A binder for this site on a thioredoxin-dependent peroxiredoxin from Flavobacteriales faced a mixed surface, where exposed aromatic rings and prolines lay among lysines and arginines. It had to cover the greasy parts without stranding charges away from water.

Target sequence: MLTVGDKLPQFELLNQDGDKVQSKSFLGKKLVIFFYPKASTPGCTTEACNLNDNLAELTKEGYQLIGISADPVPAQRKFHEKNAFQFPLLSDESKETLEKFGVWIMKNFMGREYMGVMRTTFIFDEKGICTRVIDKVKNKTAARQILKES

Starting binder, a helical miniprotein: DLEEILRNYRSMSLYELREAIYRYLMRFLEEIERRLREEGFNESKIRAFIEDIRADIKYFFKYLKKNVNDPKEAMEQFIEFAGELLEELEDFR

The two are predicted to dock like this:
């Protein structure tokens, strides 16, 4: 898994509107990337809504915010529109970016293995160097987790 | 039960599978509630948590009905949802 001191991986993904977003466009400001398992599910909605509700404070502290999952663009758009998110949701259907961050992992439920996203938040400085990894995300207080240590 | 669903889902209609998943998740929720009471957690916190999860299960069932038309995908989504439900329980504790 990507760790503190690592460089922001290069990626080009489509956002919820089908527009290309390149990782290099985020250099120059601090960046929060939250990886979530699946659009429009209860846990992911709780996390993303908490972040959206606190976006003004995150922005005041100098952060840009993006979300990434393996969902296709139409699912990201539906999730984005229904909740009126003010940050982009990026589609990584190939899992290439998820794998670069080390968050595409094997999970287990009662002896059944499945591949999924480890809910993880990465924070990068203005030069694209990872300064924090939050691997125990609290969905209801995700923004506080980010702000408390900054 | 989970093993019965896993063994038989290929022989079920999509409607039957979604109903079986819903029934399993609701029974699983009842067991979670019982265990939390036995462990001595605060009753009002238990009720609030259980109500949140019940809403999540109802939302998931609507999601399956509207978005998932393949039995294999429905099973994959079910296992993922249930696994994440357990993670939320760990956060409650």
């Amino acid at each position: 898994m990507l760790t503190v001191g690592d460089k922001l991986p290069q990626f080009e993904l489509l956002n919820q509107d089908g527009d290309k977003v390149q990782s290099k466009s985020f250099l120059g400001k601090k960046l929060v990337i939250f990886f979530y398992p699946k659009a429009s599910t209860p846990g992911c909605t709780t996390e993303a809504c908490n972040l959206n509700d606190n976006l003004a404070e995150l922005t005041k502290e100098g952060y840009q915010l993006i979300g990434i999952s393996a969902d296709p663009v139409p699912a990201q758009r539906k999730f984005h529109e229904k909740n009126a998110f003010q940050f982009p949701l990026l589609s990584d259907e190939s899992k290439e970016t998820l794998e670069k961050f080390g968050v595409w992992i094997m999970k287990n439920f009662m002896g059944r293995e499945y591949m999924g996203v480890m809910r993880t938040t990465f924070i990068f400085d203005e030069k694209g160097i990872c300064t924090r990894v939050i691997d125990k995300v609290k969905n209801k207080t995700a923004a506080r987790q980010i702000l408390k240590e900054s | 039960d989970l093993e019965e669903i896993l063994r038989n889902y290929r022989s079920m209609s999509l409607y039957e599978l979604r109903e079986a998943i819903y029934r399993y998740l609701m029974r699983f929720l009842e067991e979670i509630e019982r265990r939390l009471r036995e462990e001595g957690f605060n009753e009002s916190k238990i009720r609030a948590f259980i109500e949140d999860i019940r809403a999540d299960i109802k939302y998931f069932f609507k999601y399956l009905k509207k978005n998932v038309n393949d039995p294999k995908e429905a099973m994959e989504q079910f296992i993922e949802f249930a696994g994440e439900l357990l993670e939320e329980l760990e956060d409650f504790r």

All structures and outcomes here came from a computer model, not from experiments. Every swap was made in the binder, and each candidate was compared with the working design, the best so far.

The first candidate carried F81M, at a helix 4 position with no stable target contact. The calculation was indifferent, and the swap was dropped. Methionine found no partner either.

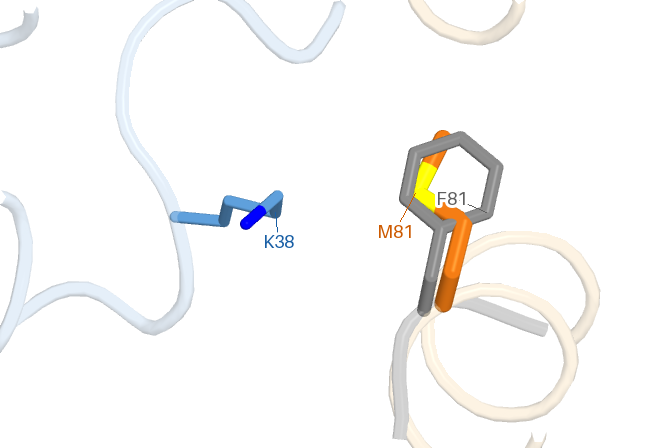
F81M near target K38, with the old binder superimposed on the new pose (old side chain gray, new orange, target residues blue). Throughout, dashed lines are the polar contacts of just the one model drawn; the discussion ignores those that don't recur across predictions.

Next came Y59W and E84F. In helix 3, Y59 had hydrogen-bonded to the backbone of target S40; in helix 4, E84 had touched target P37 and formed salt bridges with K107 and R119. The pair was disfavored, and no reliable pose emerged. Losing the hydroxyl, the carboxylate or both may have been responsible.

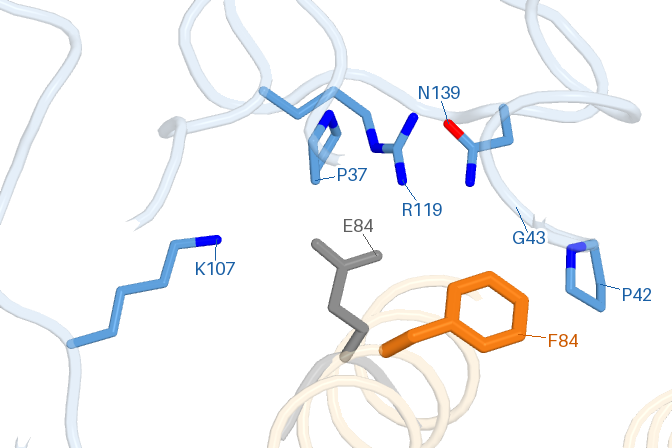
E84F with target P37, K107 and R119.

I79V, E80K and E87P altered helix 4, where I79 lay against target F109, R112 and Y114, E80 rested on Y114, and E87 grazed K107. The calculation disfavored the set and could not place the binder with confidence. Valine offers less surface, lysine faced a positive site, and proline disrupts helices, so any could have contributed.

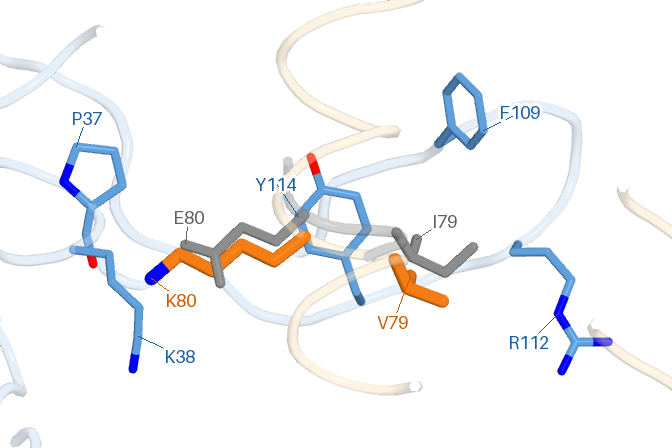
I79V and E80K near target F109, R112 and Y114, with the variant superimposed on the earlier pose.

Another candidate combined E80W, G83E and D91Y. E80 had met target Y114, while G83 brushed F109 and Y114, and D91 brushed V137 and K138. This too was disfavored. The binder's position was uncertain, leaving no contacts to explain the result.

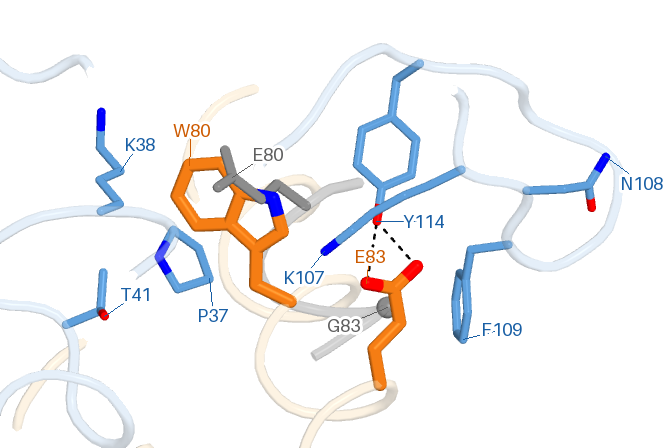
E80W and G83E with target K107, F109 and Y114.

L2R and Q77E replaced a helix 1 leucine lying on target F109 and M110 and a helix 4 glutamine skimming K38. The calculation preferred the working design. No dependable pose formed, perhaps because arginine brought charge to a nonpolar patch.

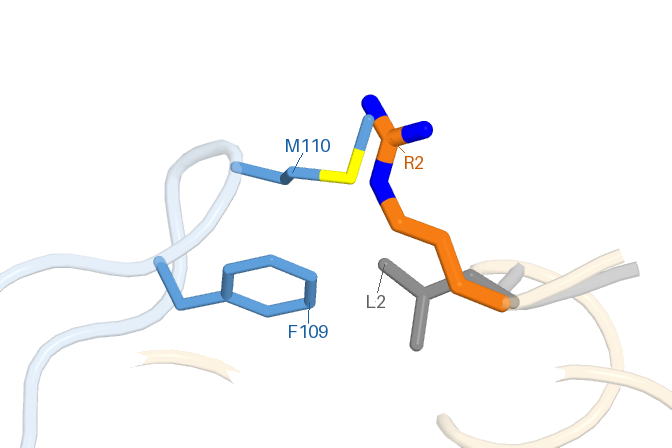
L2R beside target F109 and M110, with the variant superimposed on the earlier pose.

G83Y and E87N changed two marginal contacts, those of G83 with target F109 and Y114 and of E87 with K107. The pair was favored and became the working design. Y83 lay against target K107, plausibly covering its hydrocarbon stem, while N87 had no lasting partner. The pose also shifted: binder Y63 reached target T41 and P42, and binder D56 traded P42 for a salt bridge with K140. The gain could not be assigned to one swap.

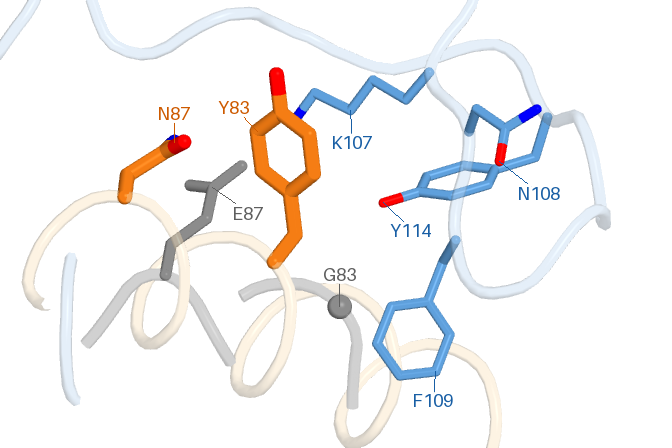
G83Y and E87N with target K107, F109 and Y114.

In L2K with Q77S, the outgoing leucine had covered target F109 and M110, and the glutamine had lightly touched K38 and T41. This candidate was disfavored. K2 kept M110 but lost F109, and S77 had no regular contact. As with arginine, a charged residue seemed a poor fit at position 2, though position 77 had changed both times.

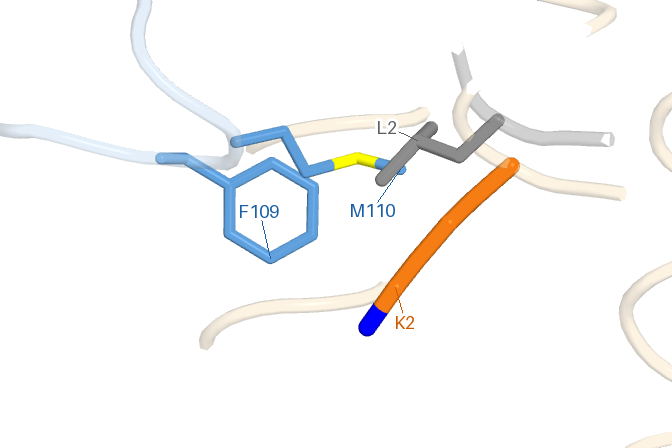
L2K beside target F109 and M110.

L2F, I79L and F81E arrived together. L2 had touched target F109 and M110, I79 had touched F109 and Y114, and F81 still lacked a partner. The calculation strongly favored the combination, which was carried forward. F2 and L79 kept those contacts, both also reached target R112, and the backbone of L79 hydrogen-bonded to Y114. Binder Y24 and F28, in helix 2, now met target F109, while E81 made no stable contact. Fuller enclosure of the F109 ring was a likely explanation, although no swap was tested alone.

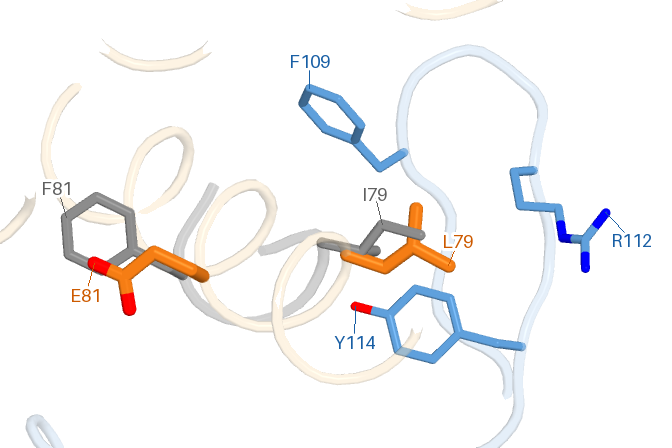
I79L and F81E with target F109, R112 and Y114.

A82G removed a helix 4 methyl group that rested on target F109. It was favored, and the working design kept it. G82 only grazed the ring. Glycine usually costs helix stability, but here it may have left room for F109 to settle among larger neighbors.

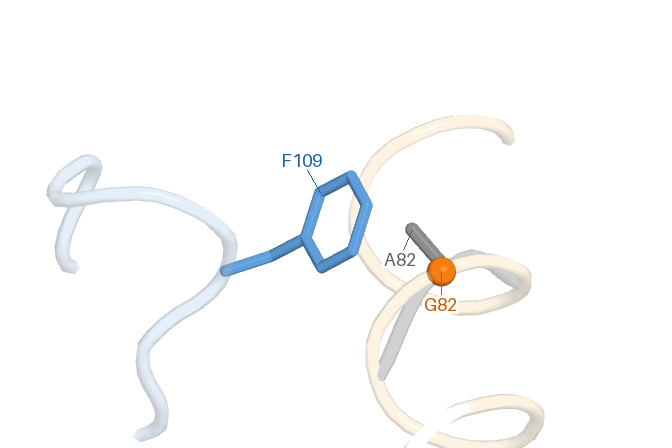
A82G beside target F109.

The following candidate carried Y63I, F78I and Y83R, replacing rings that lay on target T41 and P42, on F109, and on K107, respectively. It was heavily disfavored, with no trustworthy pose. Aromatic surface had been removed across the interface, and arginine may also have repelled target K107.

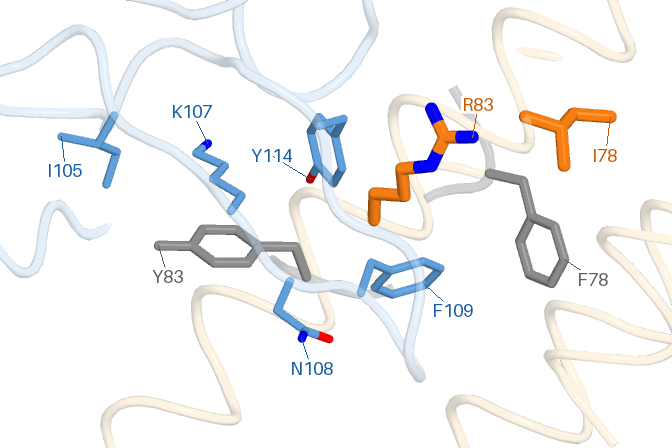
Y83R and F78I with target K107, F109 and Y114.

F28M and Y59M exchanged rings touching target F109 and P42, respectively, for flexible chains. The calculation showed no clear preference, so neither was kept. M28 still met F109, and M59 reached target P42 and T45. Gains and losses elsewhere may have balanced, with nonpolar contact apparently sufficient at both positions.

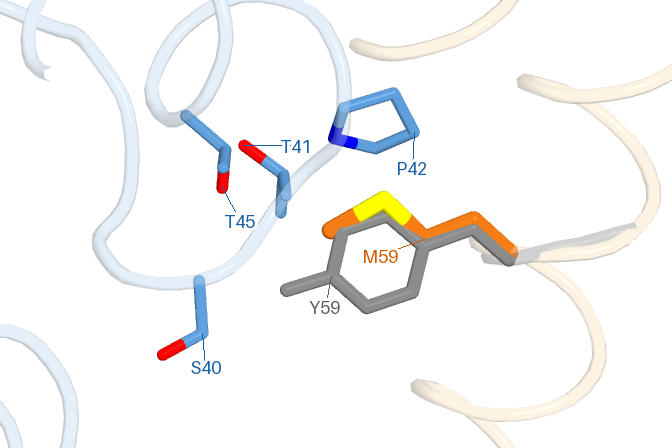
Y59M with target P42 and T45, the old binder superimposed on the new pose.

Y24F and Y83E changed tyrosines resting on target F109 and K107, respectively. The pair was disfavored. F24 retained its contact, and E83 formed a salt bridge with K107. An exposed ion pair may have been worth less than a covering ring, although the lost hydroxyl at position 24 could also have mattered.

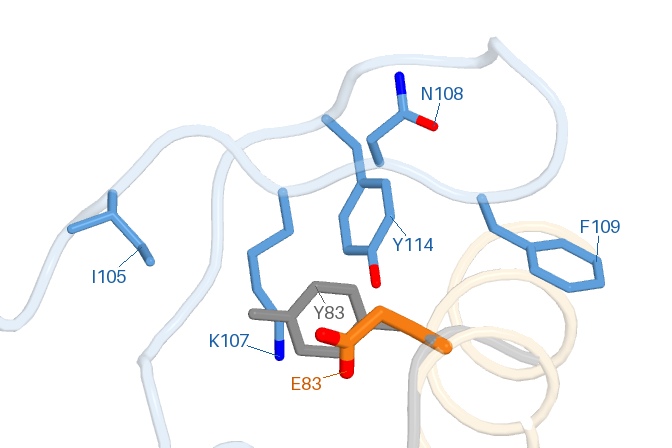
Y83E with target K107 and F109.

I53N and Y63F both fell in helix 3, where I53 had no stable target contact and Y63 lay on target T41 and P42. The calculation favored them, and both joined the working design. N53 stayed uninvolved, whereas F63 lay along target K38, S40 and T41. Binder F28 gained target M110, and binder D56 returned from K140 to P42. Shedding the hydroxyl may have let the ring sit differently against the loop, but I53N could have contributed.

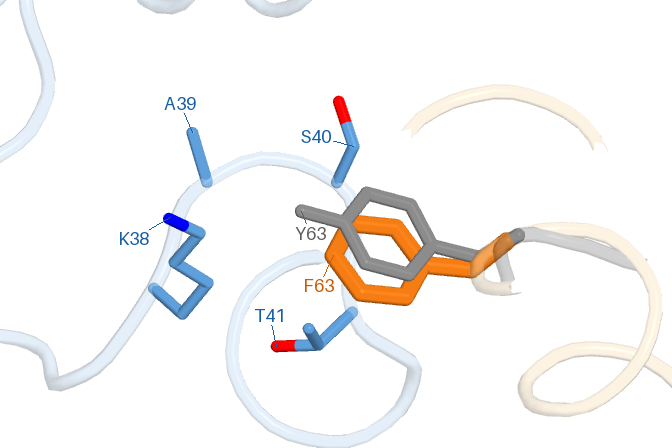
Y63F with target K38, S40 and T41, the old binder superimposed on the new pose.

L79Q and E80H altered neighbors in helix 4. L79 had contacted target F109, R112 and Y114; E80 by now touched P37, paired with K107 and hydrogen-bonded to Y114. This candidate was strongly disfavored. Each new residue merely rested on Y114, so the loss of nonpolar packing, of polar bonds or of both was the probable cause.

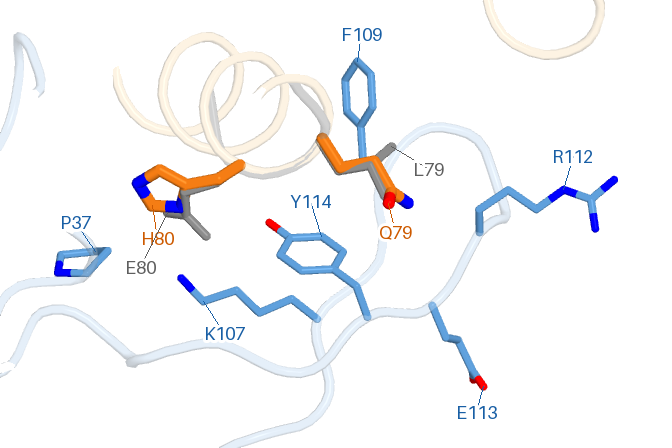
L79Q and E80H with target K107, F109, R112 and Y114.

A48E and D56N, in helix 3, replaced an alanine without a target partner and an aspartate lying on target P42. The outcome was essentially unchanged, and both were set aside. E48 found no partner and N56 kept P42, suggesting that this contact did not need a charge.

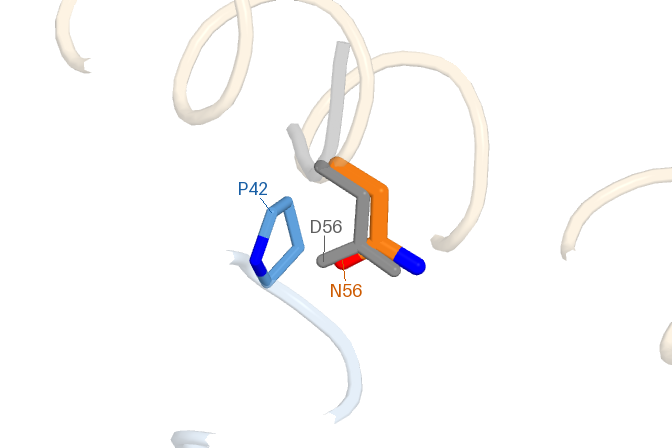
D56N beside target P42.

L79S, on its own, shortened the side chain lying against target F109, R112 and Y114. The calculation disfavored it by a wide margin. Serine touched Y114 and hydrogen-bonded to it through the backbone, but lost F109 and R112, and helix 3 contacts rearranged. This isolated the importance of position 79, most likely as a hydrophobic filler.

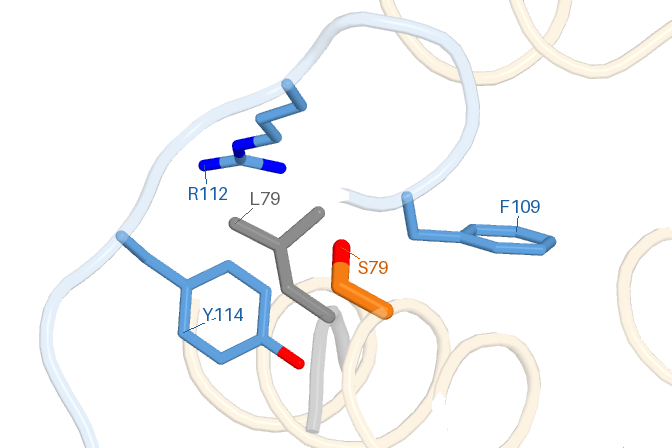
L79S with target F109, R112 and Y114.

A48E was also paired with K66E. A48 had no target partner, and K66, in helix 3, sat near the like charge of target K82. The candidate was neither favored nor disfavored, and was not adopted. E48 remained free and E66 only brushed target K78; the apparent repulsion had probably cost little.

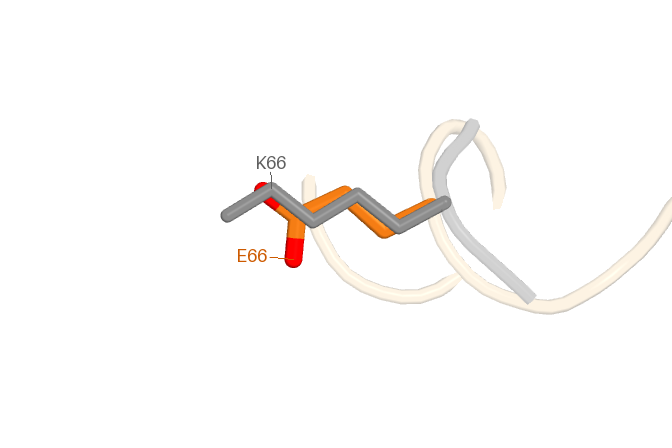
K66E, with no target residue close enough to be drawn.

The best design overall carried L2F, I53N, Y63F, I79L, F81E, A82G, G83Y and E87N. The calculation strongly favored it over the start and modelled its interface with confidence.

Final binder: DFEEILRNYRSMSLYELREAIYRYLMRFLEEIERRLREEGFNESKIRAFIEDNRADIKYFFKFLKKNVNDPKEAMEQFLEEGYELLNELEDFR

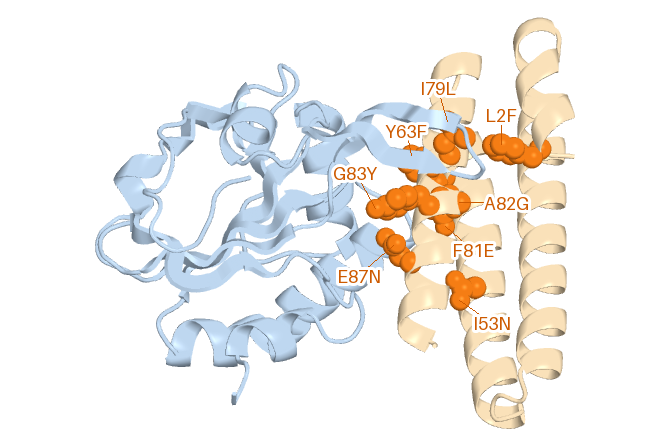
The final complex, with the target pale blue, the binder pale orange and side chains that differ from the start as orange spheres.

Taken together, the predictions favored enclosing target F109 with hydrophobic side chains, supplied by binder F2, Y24, F28, L79 and L86, with a small glycine at 82. The clearest requirement was a sizable nonpolar residue at 79, where leucine spanned target F109, R112 and Y114. A second patch, from target K38 to P42, suited binder Y59, F60 and F63, and the preferred designs laid a tyrosine at 83 against target K107.

Around these patches, binder E80, E84, E73, E90 and D52 formed modelled salt bridges with target K107, R119, K38, K136 and K140, respectively, though none was tested singly. The predictions argued against a small polar residue at 79. Less certainly, since other swaps accompanied them, they argued against positive charge at 2, either charge at 83, and giving up the glutamates at 80 and 84.